# Editing a minibinder against a Massilia nuclear transport factor 2 family protein

Target sequence: MLATTGAMRVSNADLRVQVADTERAFAATMRARDFDAFGAFLADEAVFLSGDTVLRGHDAVAREWRRFYDGEHAPFTWAPDRVEVVASGTLAYSSGPVYGGDGRQVGRFDSIWRLEAPGRWRIVFERSECLAGVAASCADACPRR

Starting binder, 63 residues: QIYKEFDAEKLDLSDENRELAKRFYSFYLFIEKALEKDPDAGYEELIKILDELFQFFKDKFLN

Folding the sequences together gives this model.
Amino acid sequence: MLATTGAMRVSNADLRVQVADTERAFAATMRARDFDAFGAFLADEAVFLSGDTVLRGHDAVAREWRRFYDGEHAPFTWAPDRVEVVASGTLAYSSGPVYGGDGRQVGRFDSIWRLEAPGRWRIVFERSECLAGVAASCADACPRR
Amino acid sequence: QIYKEFDAEKLDLSDENRELAKRFYSFYLFIEKALEKDPDAGYEELIKILDELFQFFKDKFLN
């Protein structure tokens, strides 16, 4: 029943909770201003979709995202409100709201997570609309200029 | 072919699942184009990941 493949999986319901907690921990790196922890969540071949830009690979993503970890206050935060785990238990999709610095929702994110060891998920694909934090157009949409 | 049959507006879904289908399909298409534009090391594994998720959502919403 709870038989697993080589990934040593738990039930699908337990995996959904595990992925939601992983996404929350990933978001907590922004609140904590912890750039090293952010980088640890990225798969080696991670692909991030930032506006019209495609960031390929762990290092490219980290280089682009470092600026969001500068300074004392998080420029945006996020939380998952939907998680789906595939039948094999080795991949998951999460999505949820993205909030600007004033706490108002400014977009949504989509993430694809891969199980890389028991309890350890890393992001393979990520997209954030508007507040992907990288677009000047998102900054222009904020009334605080 | 699969992209021609996956039209969330035409599926008989709850509002919540319709929005999820639309978000995922948009995300899937953008990733697929990005990977094909620069098929480097890791392309095969990344495509397999994308295809597994697409099949999962297709089964969830079409069956």

The target was a nuclear transport factor 2 family protein from Massilia, possibly a single domain of it. The site lay mostly on its strands, where Leu49, Val54, Leu91, Tyr93, Ile112 and Phe125 offered nonpolar surface alongside the charged Arg56, Arg82, Glu84, Arg108, Asp110 and Arg127. The binder met it with two helices and the loop between them.

Every structure and outcome here was computed, not measured. Each design was made from the best one so far, the incumbent, and compared with it. Edits always refer to the binder.

## Design 1

Ala34→Pro/Phe57→Trp/Lys60→Arg was computed to be strongly unfavorable. Ala34, in helix 1, lost its contact with target Val54, and proline may also have strained the helix. In helix 2, Trp57 did not keep phenylalanine's packing against target Glu84 and Tyr93. Arg60 gave up a salt bridge to target Glu84 and lay near the like-charged target Arg16. Any of these could have contributed.

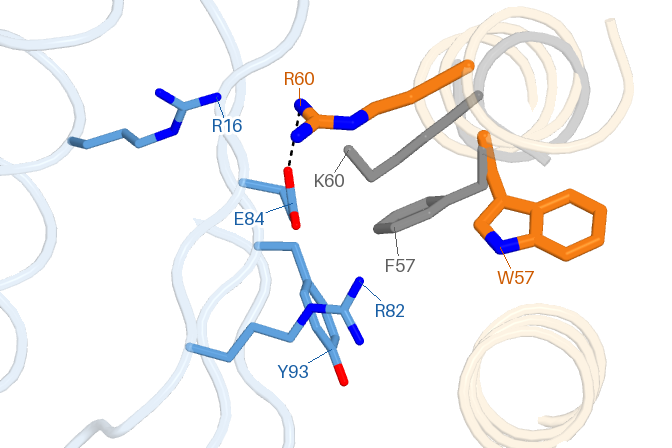
Lys60→Arg and Phe57→Trp near target Arg16, Arg82, Glu84 and Tyr93, with old side chains gray, new ones orange and target residues blue. Here and below, any dashes link polar atoms that lie close in one sampled model; only those that persist from model to model count as bonds in the text.

## Design 2

Ser26→Glu/Phe56→Lys/Lys60→Tyr was predicted to be very harmful. The model could not place this binder reliably, so its new contacts were unknown. The edits removed the serine that hydrogen-bonded to target Arg127, the ring that covered target Glu84, Val85 and Val86, and the lysine that paired with target Glu84.

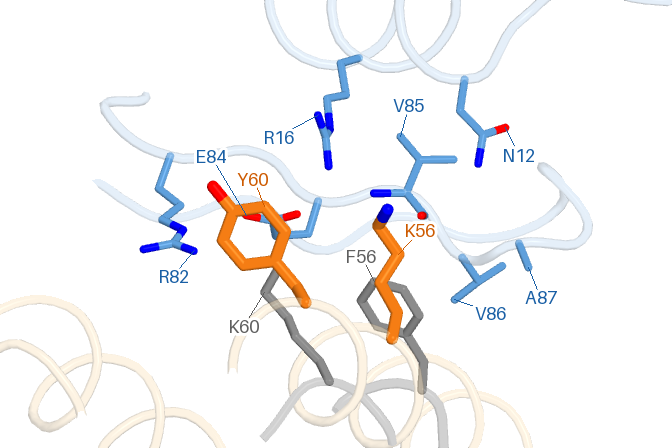
Phe56→Lys and Lys60→Tyr, with target Arg82, Glu84, Val85 and Val86 among the residues drawn.

## Design 3

For Glu16→Val/Arg23→His/Leu35→Phe, all in helix 1, the computed result was highly unfavorable. Val16 lost the salt bridge to target Arg82, and His23 only grazed target Asp110 and Glu129, with which arginine had paired. Phe35 kept target Phe125 and also reached target Val47 and Arg56, but that wider coverage did not rescue the combination.

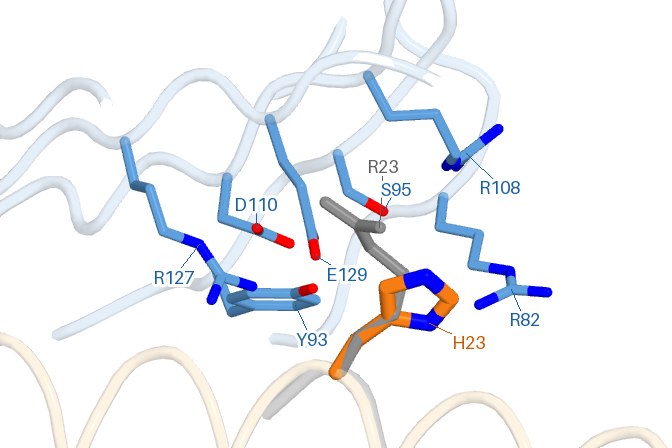
Arg23→His near target Arg108, Asp110, Arg127 and Glu129.

## Design 4

Asp38→Glu was predicted to be harmless, though no improvement, and was not kept. This loop residue made a backbone hydrogen bond with target Arg56 both before and after. Such a bond plausibly depends little on side-chain length.

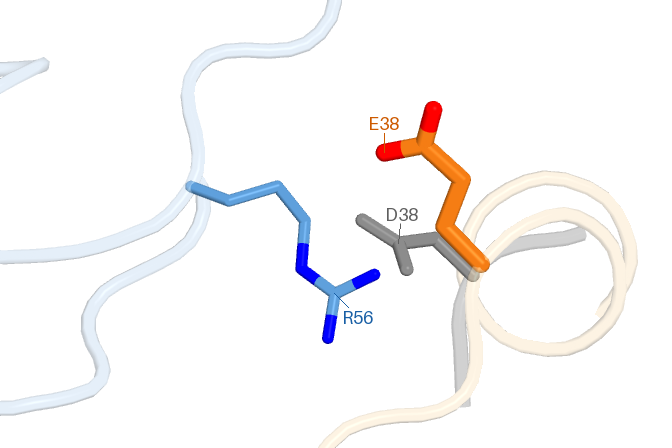
Asp38→Glu beside target Arg56.

## Design 5

Arg23→Met was computed to be neutral, leaving the incumbent in place. Methionine still lay against target Arg108 but lost the salt bridges to target Asp110 and Glu129. It also removed a positive charge from beside target Arg108 and Arg127, so the lost attraction and relieved repulsion may have roughly cancelled.

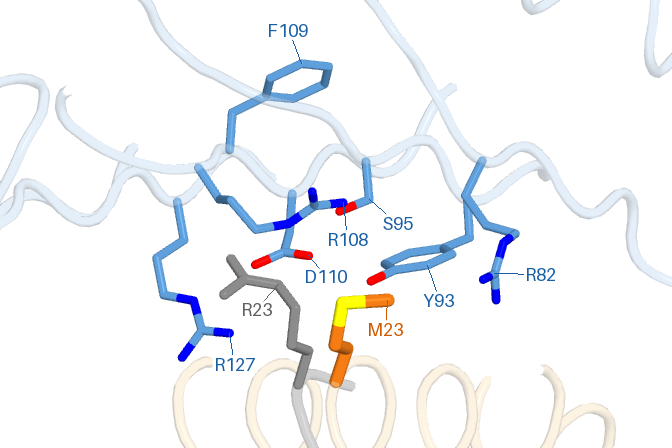
Arg23→Met with target Arg108, Asp110 and Arg127.

## Design 6

Phe27→Tyr was predicted to be harmful. The phenylalanine in helix 1 had nestled among target Leu49, Tyr93, Asp110, Ile112, Phe125, Glu126 and Arg127. Of these, tyrosine kept only Asp110, Phe125 and Arg127, and binder Ala34 and Leu35 also lost their packing. The added hydroxyl probably fitted poorly in this close, partly nonpolar space.

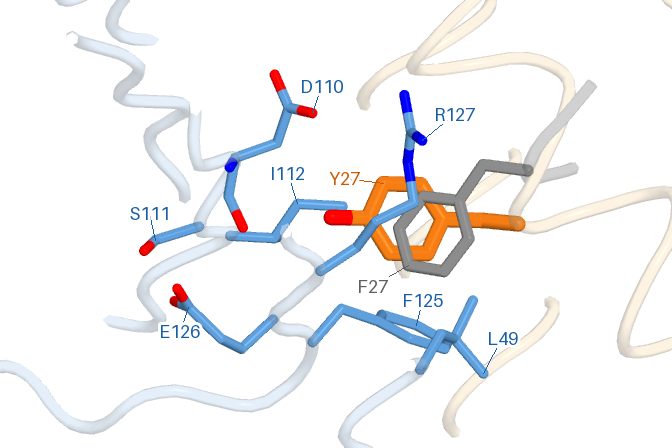
Phe27→Tyr among target Leu49, Asp110, Ile112, Phe125 and Arg127, with the old binder overlaid on the new pose.

## Design 7

Leu35→Phe/Glu45→Arg/Lys60→Ile came out as strongly unfavorable in the computation. Phe35 traded target Phe125 for target Val47 and Arg56. Binder Arg45, in helix 2, gained a salt bridge to target Glu45, while Ile60 lost the one to target Glu84. Binder Leu53 and Phe57 also shed contacts, suggesting that the far end of helix 2 had loosened.

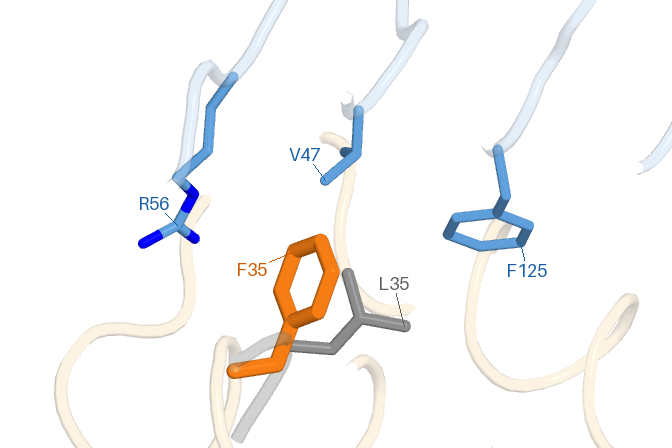
Leu35→Phe near target Val47, Arg56 and Phe125.

## Design 8

The single edit Arg23→Ala was predicted to be harmless, but offered no gain and was set aside. Alanine retained only the backbone hydrogen bond with target Arg127. As with methionine, losing the salt bridges cost little, which suggested that the arginine side chain contributed less than its contacts implied.

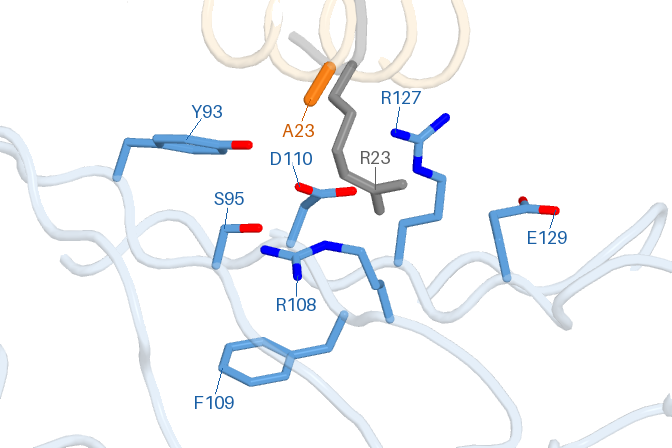
Arg23→Ala facing target Arg108, Asp110, Arg127 and Glu129.

## Design 9

Phe27→Ser/Leu35→Gln/Glu45→Arg was computed to be unfavorable. Ser27 touched target Phe125 and hydrogen-bonded to target Arg127, but was too small to cover the ring's former footprint. Gln35 lost target Phe125. Binder Arg45 paired with target Glu45 while approaching the positive target Arg114. Lost nonpolar packing was a plausible cause, though no edit was isolated.

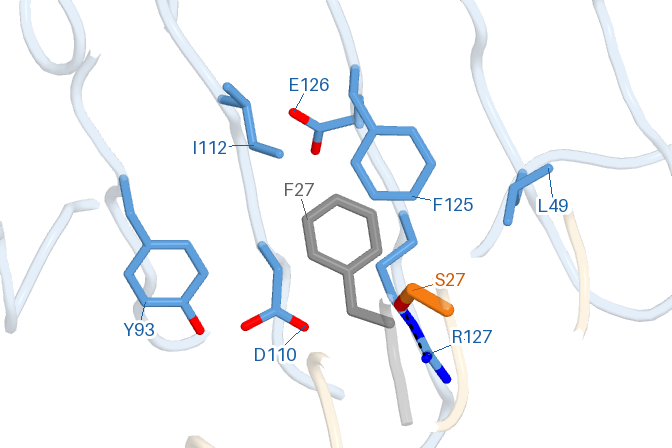
Phe27→Ser among target Leu49, Tyr93, Ile112, Phe125 and Arg127.

## Design 10

Arg23→Lys/Ser26→Gly/Phe57→Tyr was predicted to be severely harmful. Lys23 kept a salt bridge to target Asp110, Gly26 lost the hydrogen bond to target Arg127, and Tyr57 held target Glu84 but not Tyr93. Since position 23 had tolerated larger changes, the other edits were likelier causes. Glycine also tends to destabilize helices.

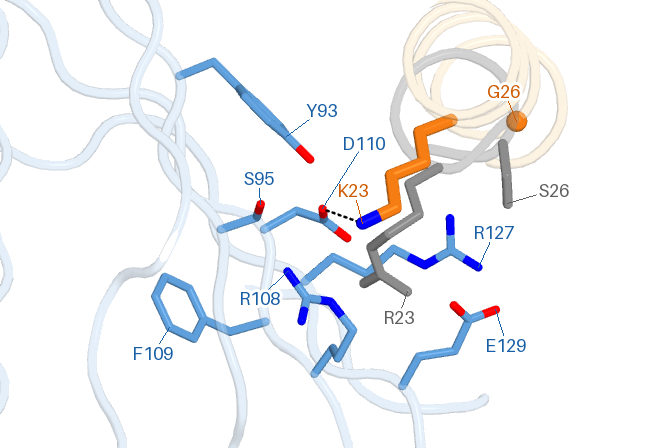
Arg23→Lys and Ser26→Gly near target Arg108, Asp110 and Arg127.

## Design 11

Together, Glu16→Asp/Glu45→Arg/Leu53→Ile were computed to be neutral and were not carried forward. The shorter Asp16 no longer bridged to target Arg82. Binder Arg45 again combined attraction to target Glu45 with a like charge near target Arg114. In helix 2, Ile53 preserved leucine's packing on target Val86 and Ile112, as suits a nonpolar residue of equal size.

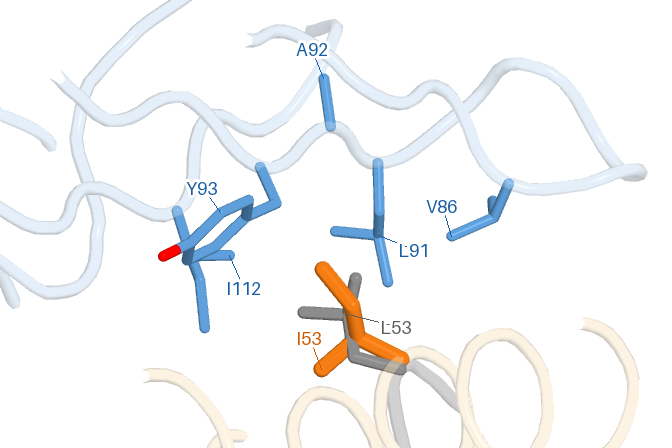
Leu53→Ile with target Val86, Leu91, Tyr93 and Ile112.

## Design 12

Leu20→Phe/Arg23→Lys/Ala34→Gln was predicted to be harmful. Phe20 kept leucine's partners, target Arg82 and Tyr93. Lys23 touched target Asp110 without a salt bridge, and Gln34 only brushed target Val54. Binder Phe27 lost target Leu49, Ile112 and Glu126, so the bulkier residues at 20 and 34 may have changed how helix 1 sat.

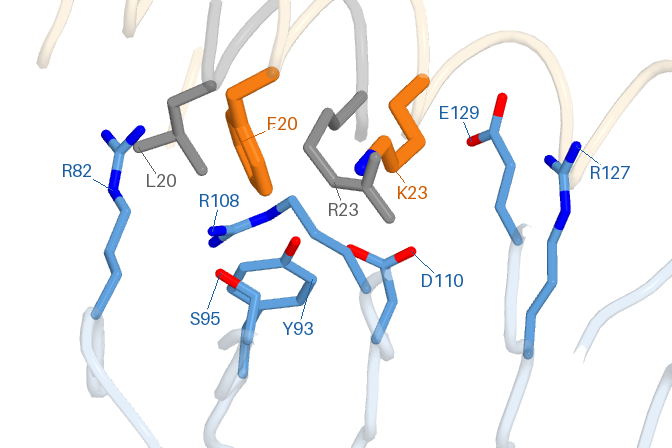
Arg23→Lys and Leu20→Phe near target Arg82, Tyr93, Arg108 and Asp110.

## Design 13

On its own, Phe56→Glu was computed to be highly unfavorable. Glutamate kept target Val86 and hydrogen-bonded to the backbone of target Ala87, but lost target Glu84 and Val85. The new bond apparently could not replace a broad aromatic surface, and an acid was probably ill suited to the neighborhood of target Glu84.

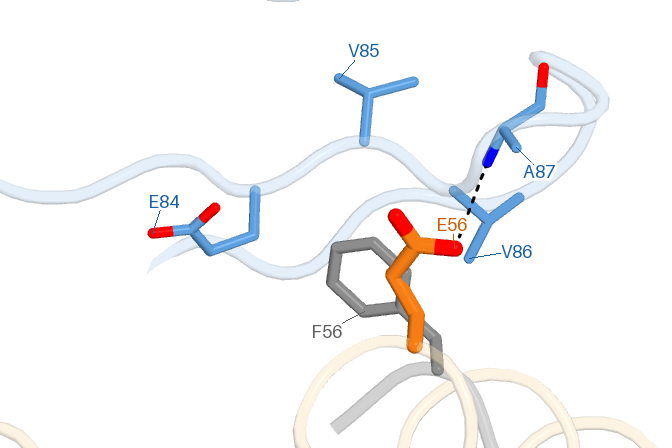
Phe56→Glu beside target Glu84, Val85, Val86 and Ala87.

## Design 14

The prediction for Ile31→Met/Leu46→Glu/Leu53→Gln was that it was very harmful. Met31 kept target Phe125 and added target Ile112. Glu46, in helix 2, left target Glu45 and Phe125 for target Leu91 and a salt bridge with target Arg114. Gln53 lost target Val86 and Ile112. The binder shifted on the target, perhaps because helix 2 had lost nonpolar anchoring.

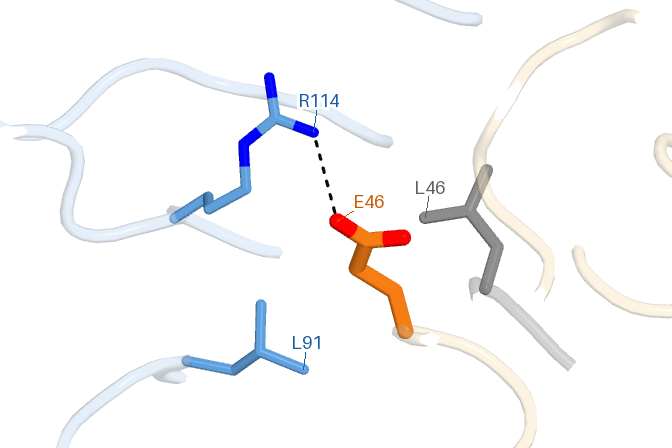
Leu46→Glu near target Leu91 and Arg114, with the old binder overlaid on the new pose.

## Design 15

Phe24→Trp was computed to be unfavorable. Phenylalanine had rested against target Tyr93 from helix 1, whereas tryptophan found no lasting contact. Binder Phe27, Asp38 and Leu53 lost contacts too. The larger ring probably could not occupy the same space.

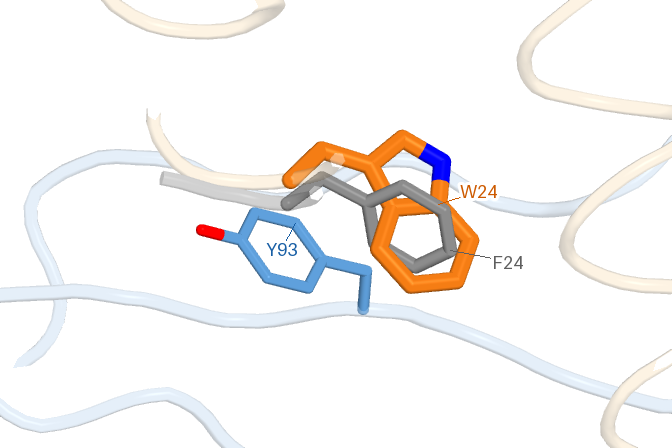
Phe24→Trp beside target Tyr93.

## Design 16

Tested alone, Glu16→Asp was predicted to be harmless, and the incumbent stood. The shorter acid only skimmed target Arg82 instead of forming a salt bridge. That pairing, near the start of helix 1, therefore appeared dispensable.

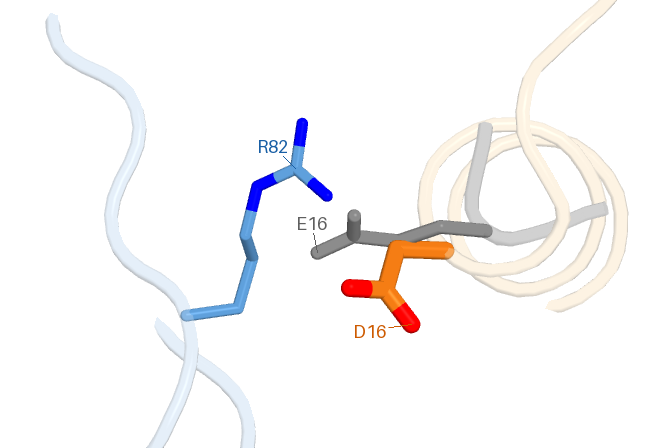
Glu16→Asp near target Arg82.

## Design 17

Gly42→Asp was computed to be favorable and became the incumbent. Glycine, at the start of helix 2, had no stable contact with the target, while aspartate lay against target Glu45. Contact between two acids did not readily explain the gain. Aspartate often stabilizes a helix's amino end, so the benefit may have arisen within the binder.

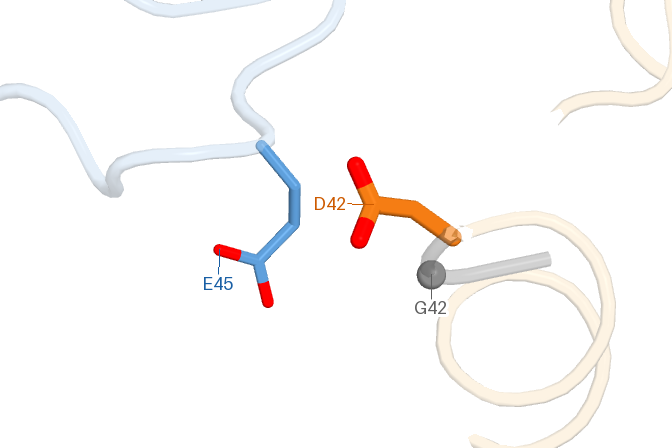
Gly42→Asp beside target Glu45.

## Design 18

Added to the Asp42 incumbent, Asp40→Ile/Leu50→Phe/Phe56→Met was predicted to be strongly harmful. In the loop, Ile40 replaced a salt bridge to target Arg56 with simple packing. Phe50 reached target Ile112 and Phe125, where leucine had scarcely touched Ile112. Met56 held target Glu84 and Val86, but binder Leu53 lost target Leu91. Crowding at 50, the missing charge or the missing ring could each have mattered.

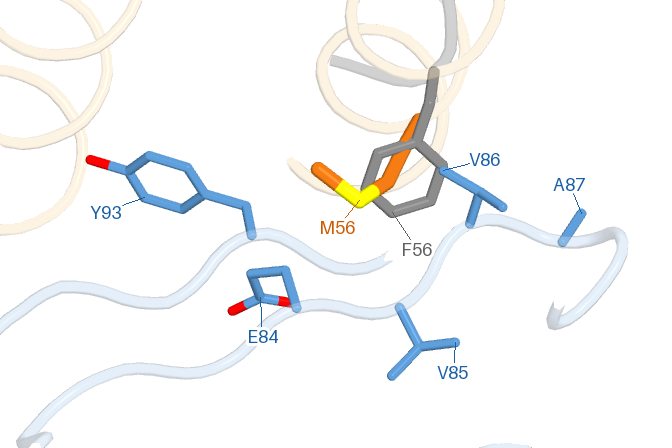
Phe56→Met with target Glu84, Val85 and Val86.

## Design 19

Asp38→Glu/Glu45→Thr/Leu46→Gln was predicted to be helpful and replaced the incumbent. Glu38 kept the backbone hydrogen bond with target Arg56. Thr45 gave up a salt bridge to target Arg114 but removed an acid from beside target Glu45. Gln46 preserved leucine's packing on target Glu45 and Phe125 and added hydrogen bonds to the target's Glu45 backbone and Arg56.

An uncharged amide plausibly suited this polar border, where the glutamate of design 14 had not kept those contacts. Asp38→Glu had been neutral alone, pointing toward positions 45 and 46, but their effects were not separated.

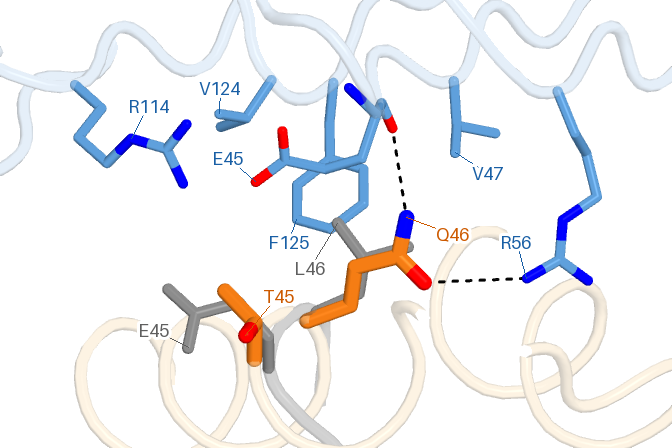
Leu46→Gln and Glu45→Thr near target Glu45, Arg56, Arg114 and Phe125.

## The final design

The best design carried Asp38→Glu/Gly42→Asp/Glu45→Thr/Leu46→Gln. It was predicted to improve on the start, with a confidently modelled interface.

Final binder: QIYKEFDAEKLDLSDENRELAKRFYSFYLFIEKALEKEPDADYETQIKILDELFQFFKDKFLN

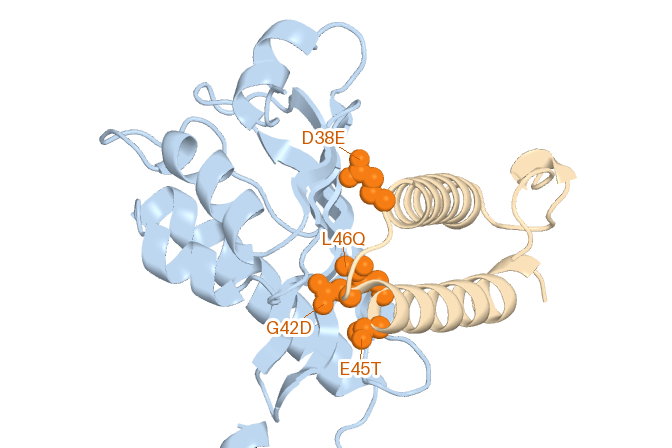
The final complex, with the target pale blue, the binder pale orange and side chains differing from the start as orange spheres.

## What the target wants

The predictions favored keeping phenylalanine at binder positions 24, 27 and 56, facing target Tyr93, the Ile112/Phe125 patch and Glu84/Val86, respectively. Single edits argued against tryptophan at 24, a hydroxyl on the ring at 27 and an acid at 56. Binder Leu20, Ile31, Ala34, Leu35, Ile49 and Leu53 supplied the surrounding nonpolar packing, with isoleucine apparently acceptable at 53.

Around the loop and the start of helix 2, the predictions favored Asp42 and, as a group, Glu38, Thr45 and Gln46. Glutamine offered both packing and hydrogen bonds near target Glu45 and Arg56.

Salt bridges were a weaker guide, since those of binder Glu16 and Arg23 could go at little predicted cost. Designs that replaced binder Ser26, Asp40, Phe57 or Lys60, or put proline at 34 or phenylalanine at 35 or 50, all fared much worse, but always with other edits, so caution there is less certain. Overall, the predictions favored preserving the aromatic center and adding polar contacts at its border.